# Refining a minibinder against the putative RNase MJ0127

The target is the putative RNase MJ0127 from Methanocaldococcus jannaschii: MPKKDVRAFLYDILENMKDIIDFTNDMTFDEFLKDKKTQKAVIRSLEVIGEAVKNLPEDFINKYPQVPWKGMARLRDKLIHHYFGINYEIIWDIVINKVPNDIKEIEEIIKDIEGEDENSI

The starting design is a 67-residue minibinder: MATLEDVLKAKDKLELYKVLFELKNQGWSDAQAEEAIKEYAKKHGIDYAILKYYNDDFLAVYDWLSN

Modelled complex:
């Protein structure tokens, strides 16, 4: 897969992670559990993130093991088949305790890839 | 240090999550966590078929958070 195709998926992932932060900004856990609109928006963003990860080449994923690519894809697969409802209590932990760091890691990967292009001339 | 007894004592899904997370951090396998959720279901009279989705969510969330 060309580097530009990988970048498109990375920017899609990054945008959706930033959306999750925006959707939940200034929100408490109790407010999240009662806000169906925000819940659905967060779940949709998680689904898009996981789908984008599935389009990344395996050798790219192995190059950057600091990002939980497999967990992202796995969660999306579980969210789309939820028959008994989503356990928002545990989804919140990702939103608060992991997404902010993952944003930073994705930004650093993008810089690394873009720095490689600058060095080609 | 979390134990199986802590799983069985959990009063709700949030407490269950916290205990299972700690057990995984202590080195419990996915299979051990699943067996603990089955024992929780038995103690509380819950059909495991309902908690299977909880187990799936938990394992996916743990994978995301622990990488």

The site combines a helical surface, including target L75, I90 and I94, with a loop around target Y83 to N87. The binder meets it mainly through its fourth helix, with additional contacts from its second. All structures and outcomes here reflect how a computational model sees the interface, and none comes from a laboratory measurement.

## 1. L65Y

The binder substitution L65Y is predicted to be deleterious. In the starting design, L65 lies at the end of the fourth helix, against target D93, I94 and K98. Tyrosine may be too bulky for that space, but the mutant cannot be placed reliably on the target, so its contacts are unknown.

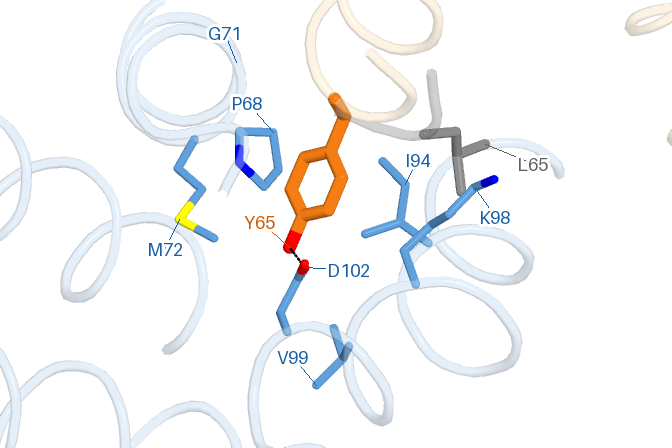
L65Y, with the old side chain in gray, the new one in orange and target residues, including I94, K98 and D102, in blue. Only one of the repeated predictions is pictured each time, with dashes for its possible hydrogen bonds; the description keeps to bonds found in a majority of the models.

## 2. Y54A and L65H

Combining Y54A with L65H also ranks lower than the start. Binder Y54 originally rests on target N87, and alanine removes its ring, while histidine puts a more polar group where leucine meets target I94. No dependable binding geometry emerges, and either change could be responsible.

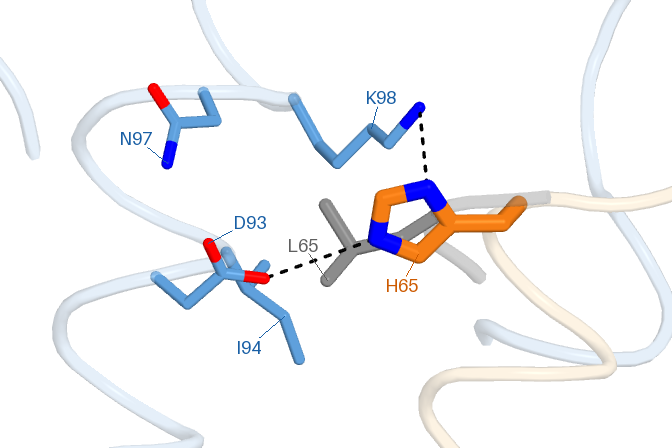
L65H beside target D93, I94, N97 and K98.

## 3. Y17Q

With Y17Q, the design is less likely to bind, by the model. Y17 reaches from the binder's second helix to lie against target I90 and D93, and hydrogen bonds to the latter. Glutamine can also hydrogen bond but lacks the broad ring, which may matter here, although the mutant's placement is uncertain.

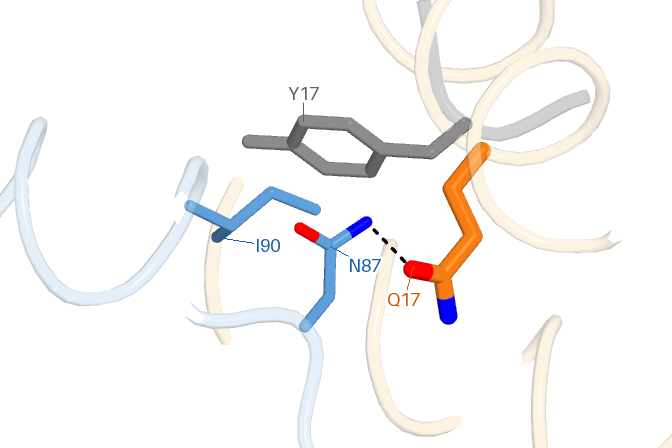
Y17Q near target N87 and I90, with the old binder superimposed on the new pose.

## 4. A60Q and N67F

The pair A60Q and N67F is predicted to be harmful. Binder A60 sits against target R74 and L75, while the terminal N67 hydrogen bonds to the backbone of target P65 and V67. Glutamine needs more room, and a phenylalanine side chain cannot form those bonds. Without a trustworthy structure, both remain possible causes.

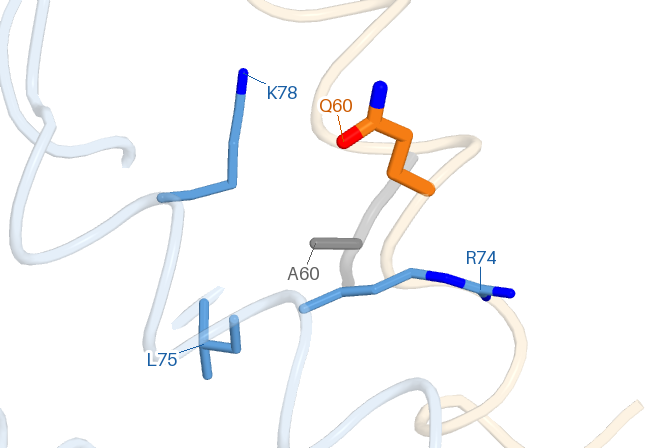
A60Q with target R74, L75 and K78.

## 5. A60I

A60I alone is inferior to the start by the score. Isoleucine might seem a natural partner for target L75, yet the model finds no convincing arrangement for it. Together with the previous mutant, this suggests that the space beside target R74 and L75 suits a small residue.

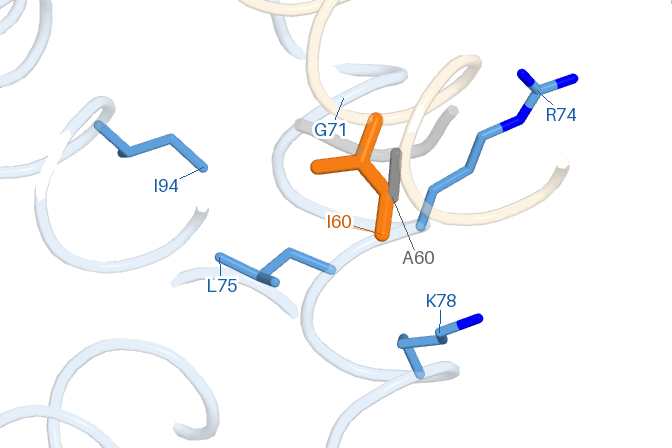
A60I among target G71, R74, L75, K78 and I94.

## 6. Y53S and D63L

The mutant carrying Y53S and D63L ranks lower. Serine removes the binder ring that lies on target Y83 and F84, and leucine removes the charge that pairs with target R74. Either loss could matter, and the new complex is too uncertain to tell them apart.

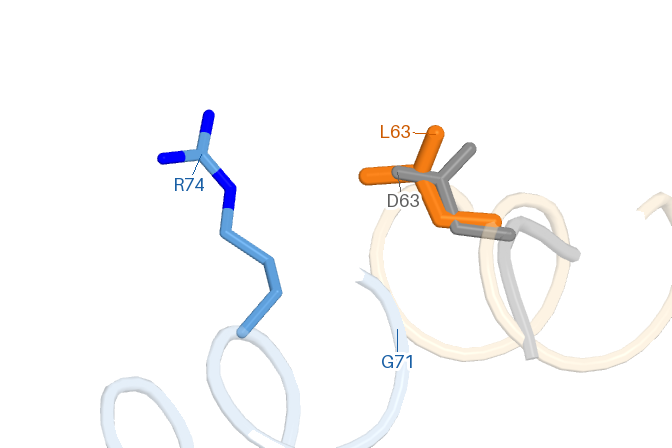
D63L next to target G71 and R74.

## 7. D63W

On its own, D63W is predicted to be deleterious. Tryptophan can stack against arginine, but it cannot reproduce the salt bridge from binder D63 to target R74, and no reliable structure shows such stacking. A reasonable inference is that this position prefers a negative charge.

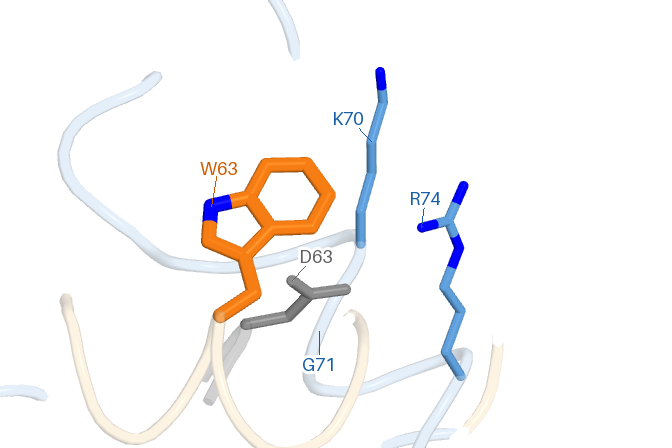
D63W with target K70, G71 and R74.

## 8. A49M and D56Q

Together, A49M and D56Q make binding less likely, by the model. Binder A49 only grazes target F84, while D56 lies against target K78. Methionine adds bulk at the edge of the site, and glutamine removes a charge near a lysine. Their new contacts cannot be read with confidence.

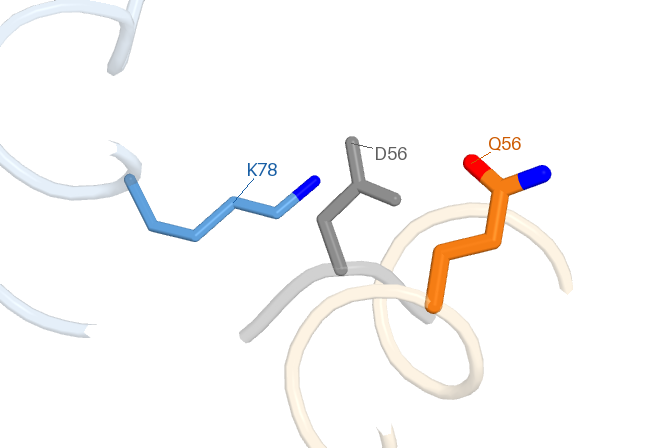
D56Q beside target K78.

## 9. W64M

W64M is predicted to be harmful, so the start remains the best design so far. Binder W64 fills a pocket lined by target L46, P68, G71, M72, L75, I94 and K98, and hydrogen bonds to target D102. The mutant's placement is unresolved, but methionine offers neither a broad ring nor a side-chain hydrogen bond donor, which probably explains the decline.

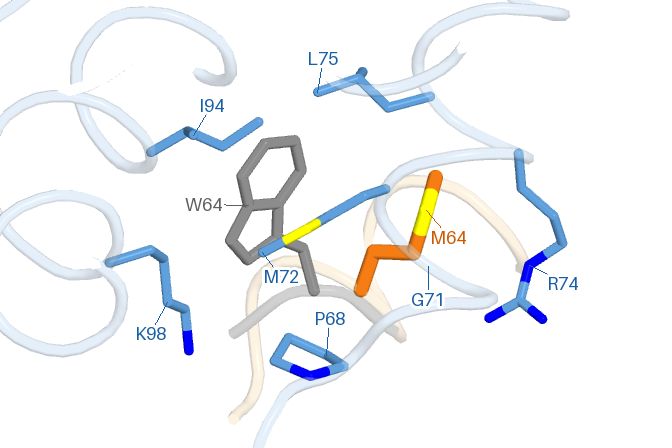
W64M amid target residues including P68, M72, L75 and I94.

## 10. D57I and V61G

The combination of D57I and V61G ranks far higher and becomes the best design so far. Binder D57 hydrogen bonds to target H82 and N87, whereas I57 settles against target L75, K78, L79 and N87. Binder V61 presses on target I90 and I94, which G61 only skims.

Elsewhere, binder Y53 gains hydrogen bonds to the backbone of target K78 and H82, and binder Y17 reaches target E89. Some contacts disappear, including the bond from binder K13 to target N87. Isoleucine plausibly suits the nearby leucines better than a charged group does, and glycine may let the helix seat differently, but neither substitution is tested alone.

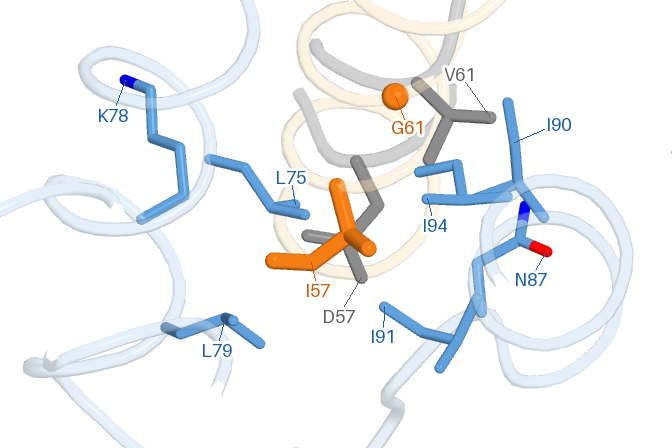
D57I and V61G with target residues including L75, L79, N87, I90 and I94.

## 11. A33L and Y53E

Adding A33L and Y53E is predicted to be beneficial, and both are carried forward. Position 33, in the binder's third helix, has no consistent target contact before or after. Binder Y53 spreads across target K78 and the stretch from H82 to I86. E53 covers less, touching target Y83 and G85 and hydrogen bonding to the backbone of F84 and G85.

The backbone of binder Y54 also gains a bond to target N87, while binder I57 loses touch with target L75 and K78. A carboxylate is a good acceptor for a loop's backbone NH groups, though an indirect contribution from L33 cannot be excluded.

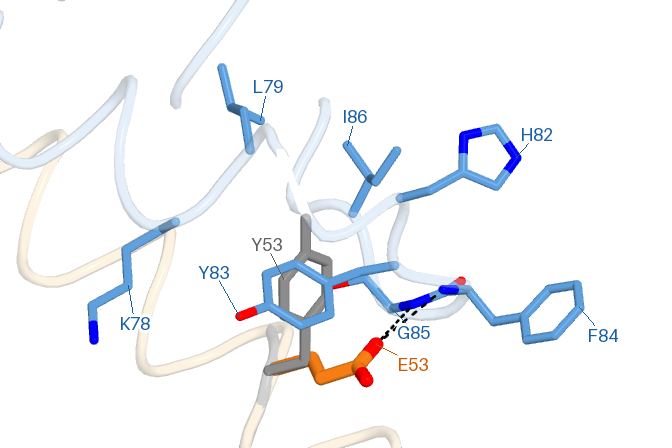
Y53E alongside target residues including Y83, F84 and G85.

## 12. Y54R and N67Q

Y54R with N67Q is inferior by the score. Binder Q67 still touches target P68 and bonds to the nearby backbone, much as asparagine does. R54, however, trades tyrosine's contacts with target G85, N87 and E89 for a bond to the backbone of target I86, and binder Y17 no longer rests on target D93. This larger disturbance makes position 54 the likelier cause.

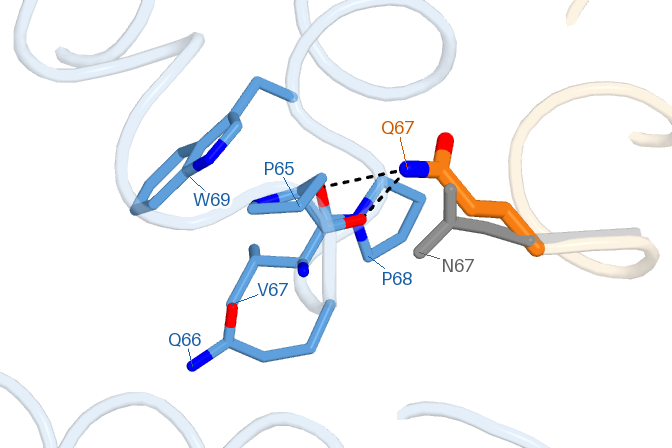
N67Q beside target P65, Q66, V67, P68 and W69.

## 13. K13H

The model judges the K13H mutant less likely to bind. Lysine and histidine at this second-helix position both merely brush target E89. Binder Y54 loses its bond to E89 and bonds to target N87 through its side chain instead of its backbone, but these shifts do not clearly explain the result.

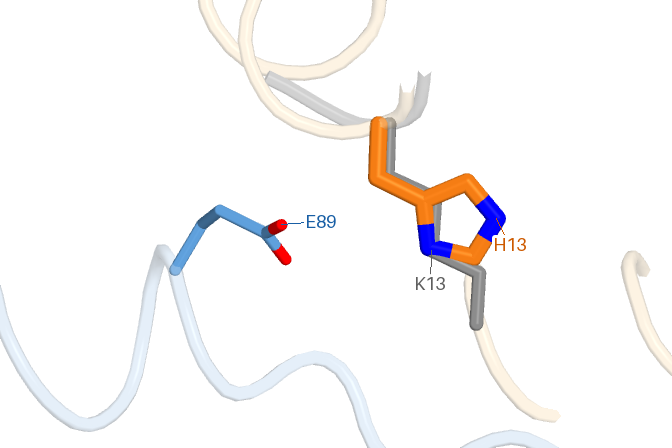
K13H near target E89.

## 14. E53I and W64Y

E53I and W64Y together are predicted to be neutral and are not kept. Binder I53 lies against target H82, F84 and G85 without glutamate's hydrogen bonds. Y64 retains most of the pocket contacts and the bond to target D102, but no longer reaches target L46. A salt bridge from binder D30 to target R74 also disappears. Tyrosine appears to be a workable aromatic donor here, although the substitutions could be offsetting each other.

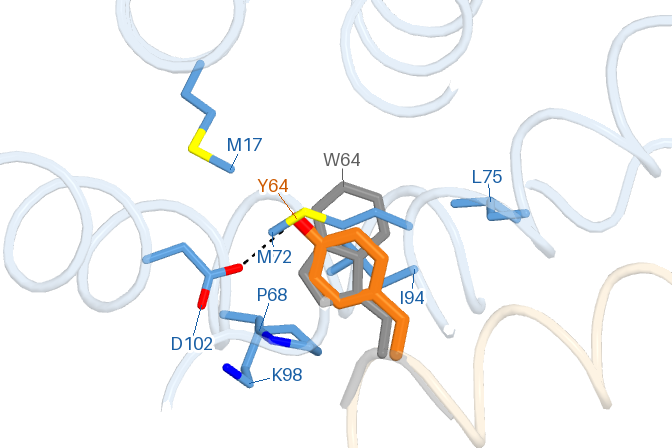
W64Y among target residues including M72, L75, I94 and D102.

## 15. K13N

K13N ranks slightly higher and joins the best design so far. Like lysine, asparagine makes only glancing contact with target E89, and the rest of the interface is unchanged. The contacts offer no explanation for this small gain.

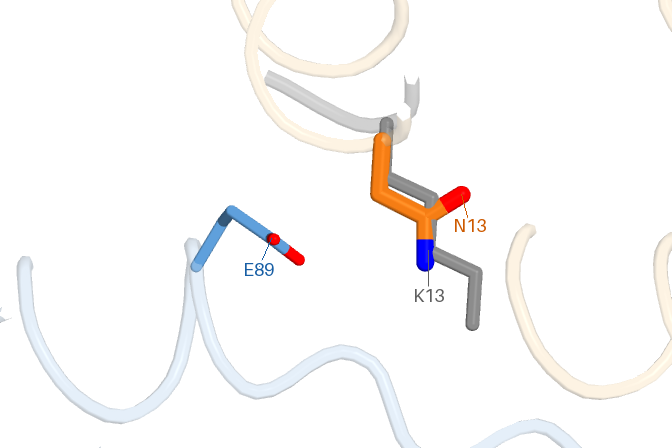
K13N next to target E89.

## 16. Y54F and D63E

The pair Y54F and D63E is predicted to be harmless, but brings no clear gain and is not retained. Binder F54 keeps the backbone bonds to target G85 and N87 and still rests on N87, losing the hydroxyl's bond to target E89. The longer E63 forms salt bridges with target K70 and R74, while binder D30 loses its own with R74. At position 54, the ring may matter more than the hydroxyl.

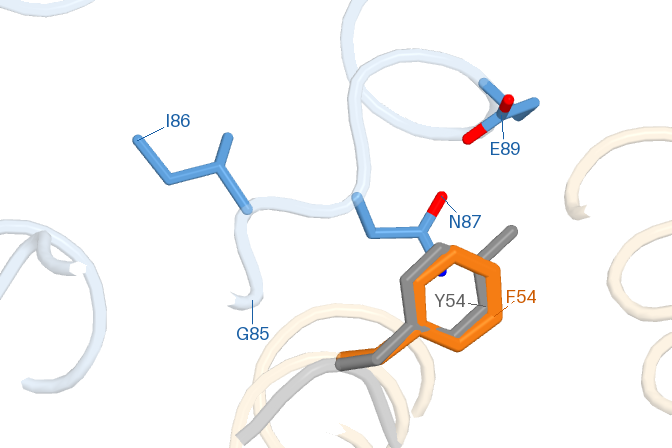
Y54F with target G85, I86, N87 and E89.

## 17. Y54T and I57V

Introducing Y54T and I57V is predicted to be deleterious. Binder T54 touches target G85 and I86 but lacks the hydrogen bonds seen with tyrosine. V57 stays against target N87 and meets L79 in place of I86. Binder E53 also loses its bond to target G85. The smaller side chains may support the loop less well, though their effects cannot be separated.

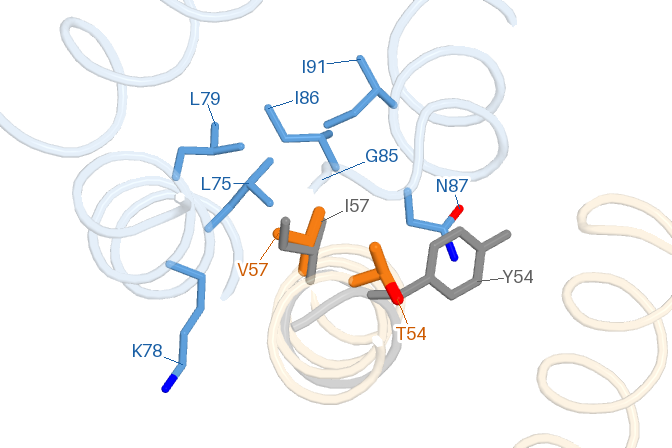
I57V and Y54T near target residues including L79, G85, I86 and N87.

## 18. D63E

By itself, D63E ranks about level with the best design so far, so aspartate stays. Glutamate preserves the salt bridge to target R74 and adds contact with target K70 and G71. Meanwhile, binder Y54 loses its backbone bond to target N87, and binder I57 parts from target I86. Charge seems more important than length at position 63.

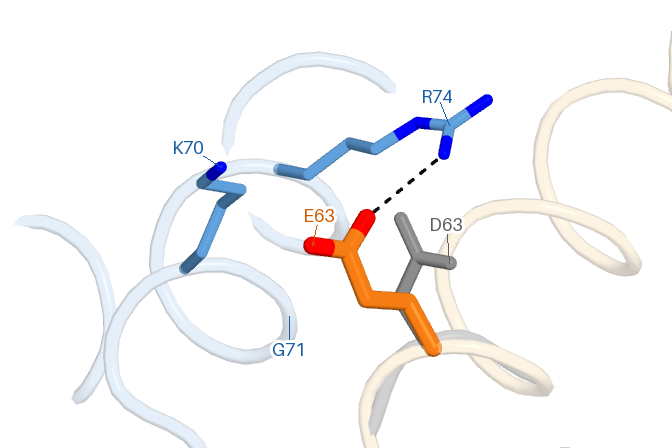
D63E beside target K70, G71 and R74.

## The final design and what the target favors

The best design overall is mutant 15, which carries K13N, A33L, Y53E, D57I and V61G. It ranks far higher than the start, and its interface is predicted with confidence.

Its sequence is: MATLEDVLKAKDNLELYKVLFELKNQGWSDAQLEEAIKEYAKKHGIDYAILKEYNDIFLAGYDWLSN

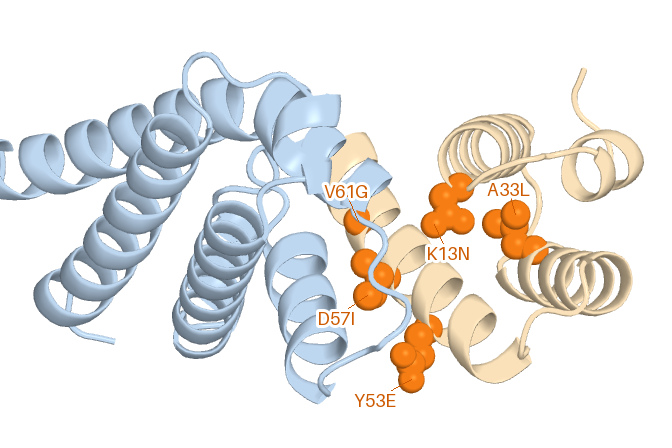
The final complex, with the target in pale blue, the binder in pale orange and the side chains that differ from the start as orange spheres.

On the target's helical surface, the predictions favor an aromatic hydrogen bond donor at binder position 64, filling the pocket and reaching target D102. Around it, they favor a small residue at 60, an acid at 63 facing target R74, and leucine at 65 and tyrosine at 17 against target I90 and D93.

The largest predicted gain comes from pairing a hydrophobic isoleucine at binder position 57 with glycine at 61. Along the target loop, the model favors an aromatic residue at 54, whose backbone bonds to target G85 and N87. Glutamate at 53 suits the loop's backbone, though it may not be the only option.

The predictions argue against adding bulk at binder positions 60 or 65, removing the ring at 17 or 64, and giving up the charge at 63. Nonaromatic residues at 54 also look unfavorable, although they appear only alongside other substitutions.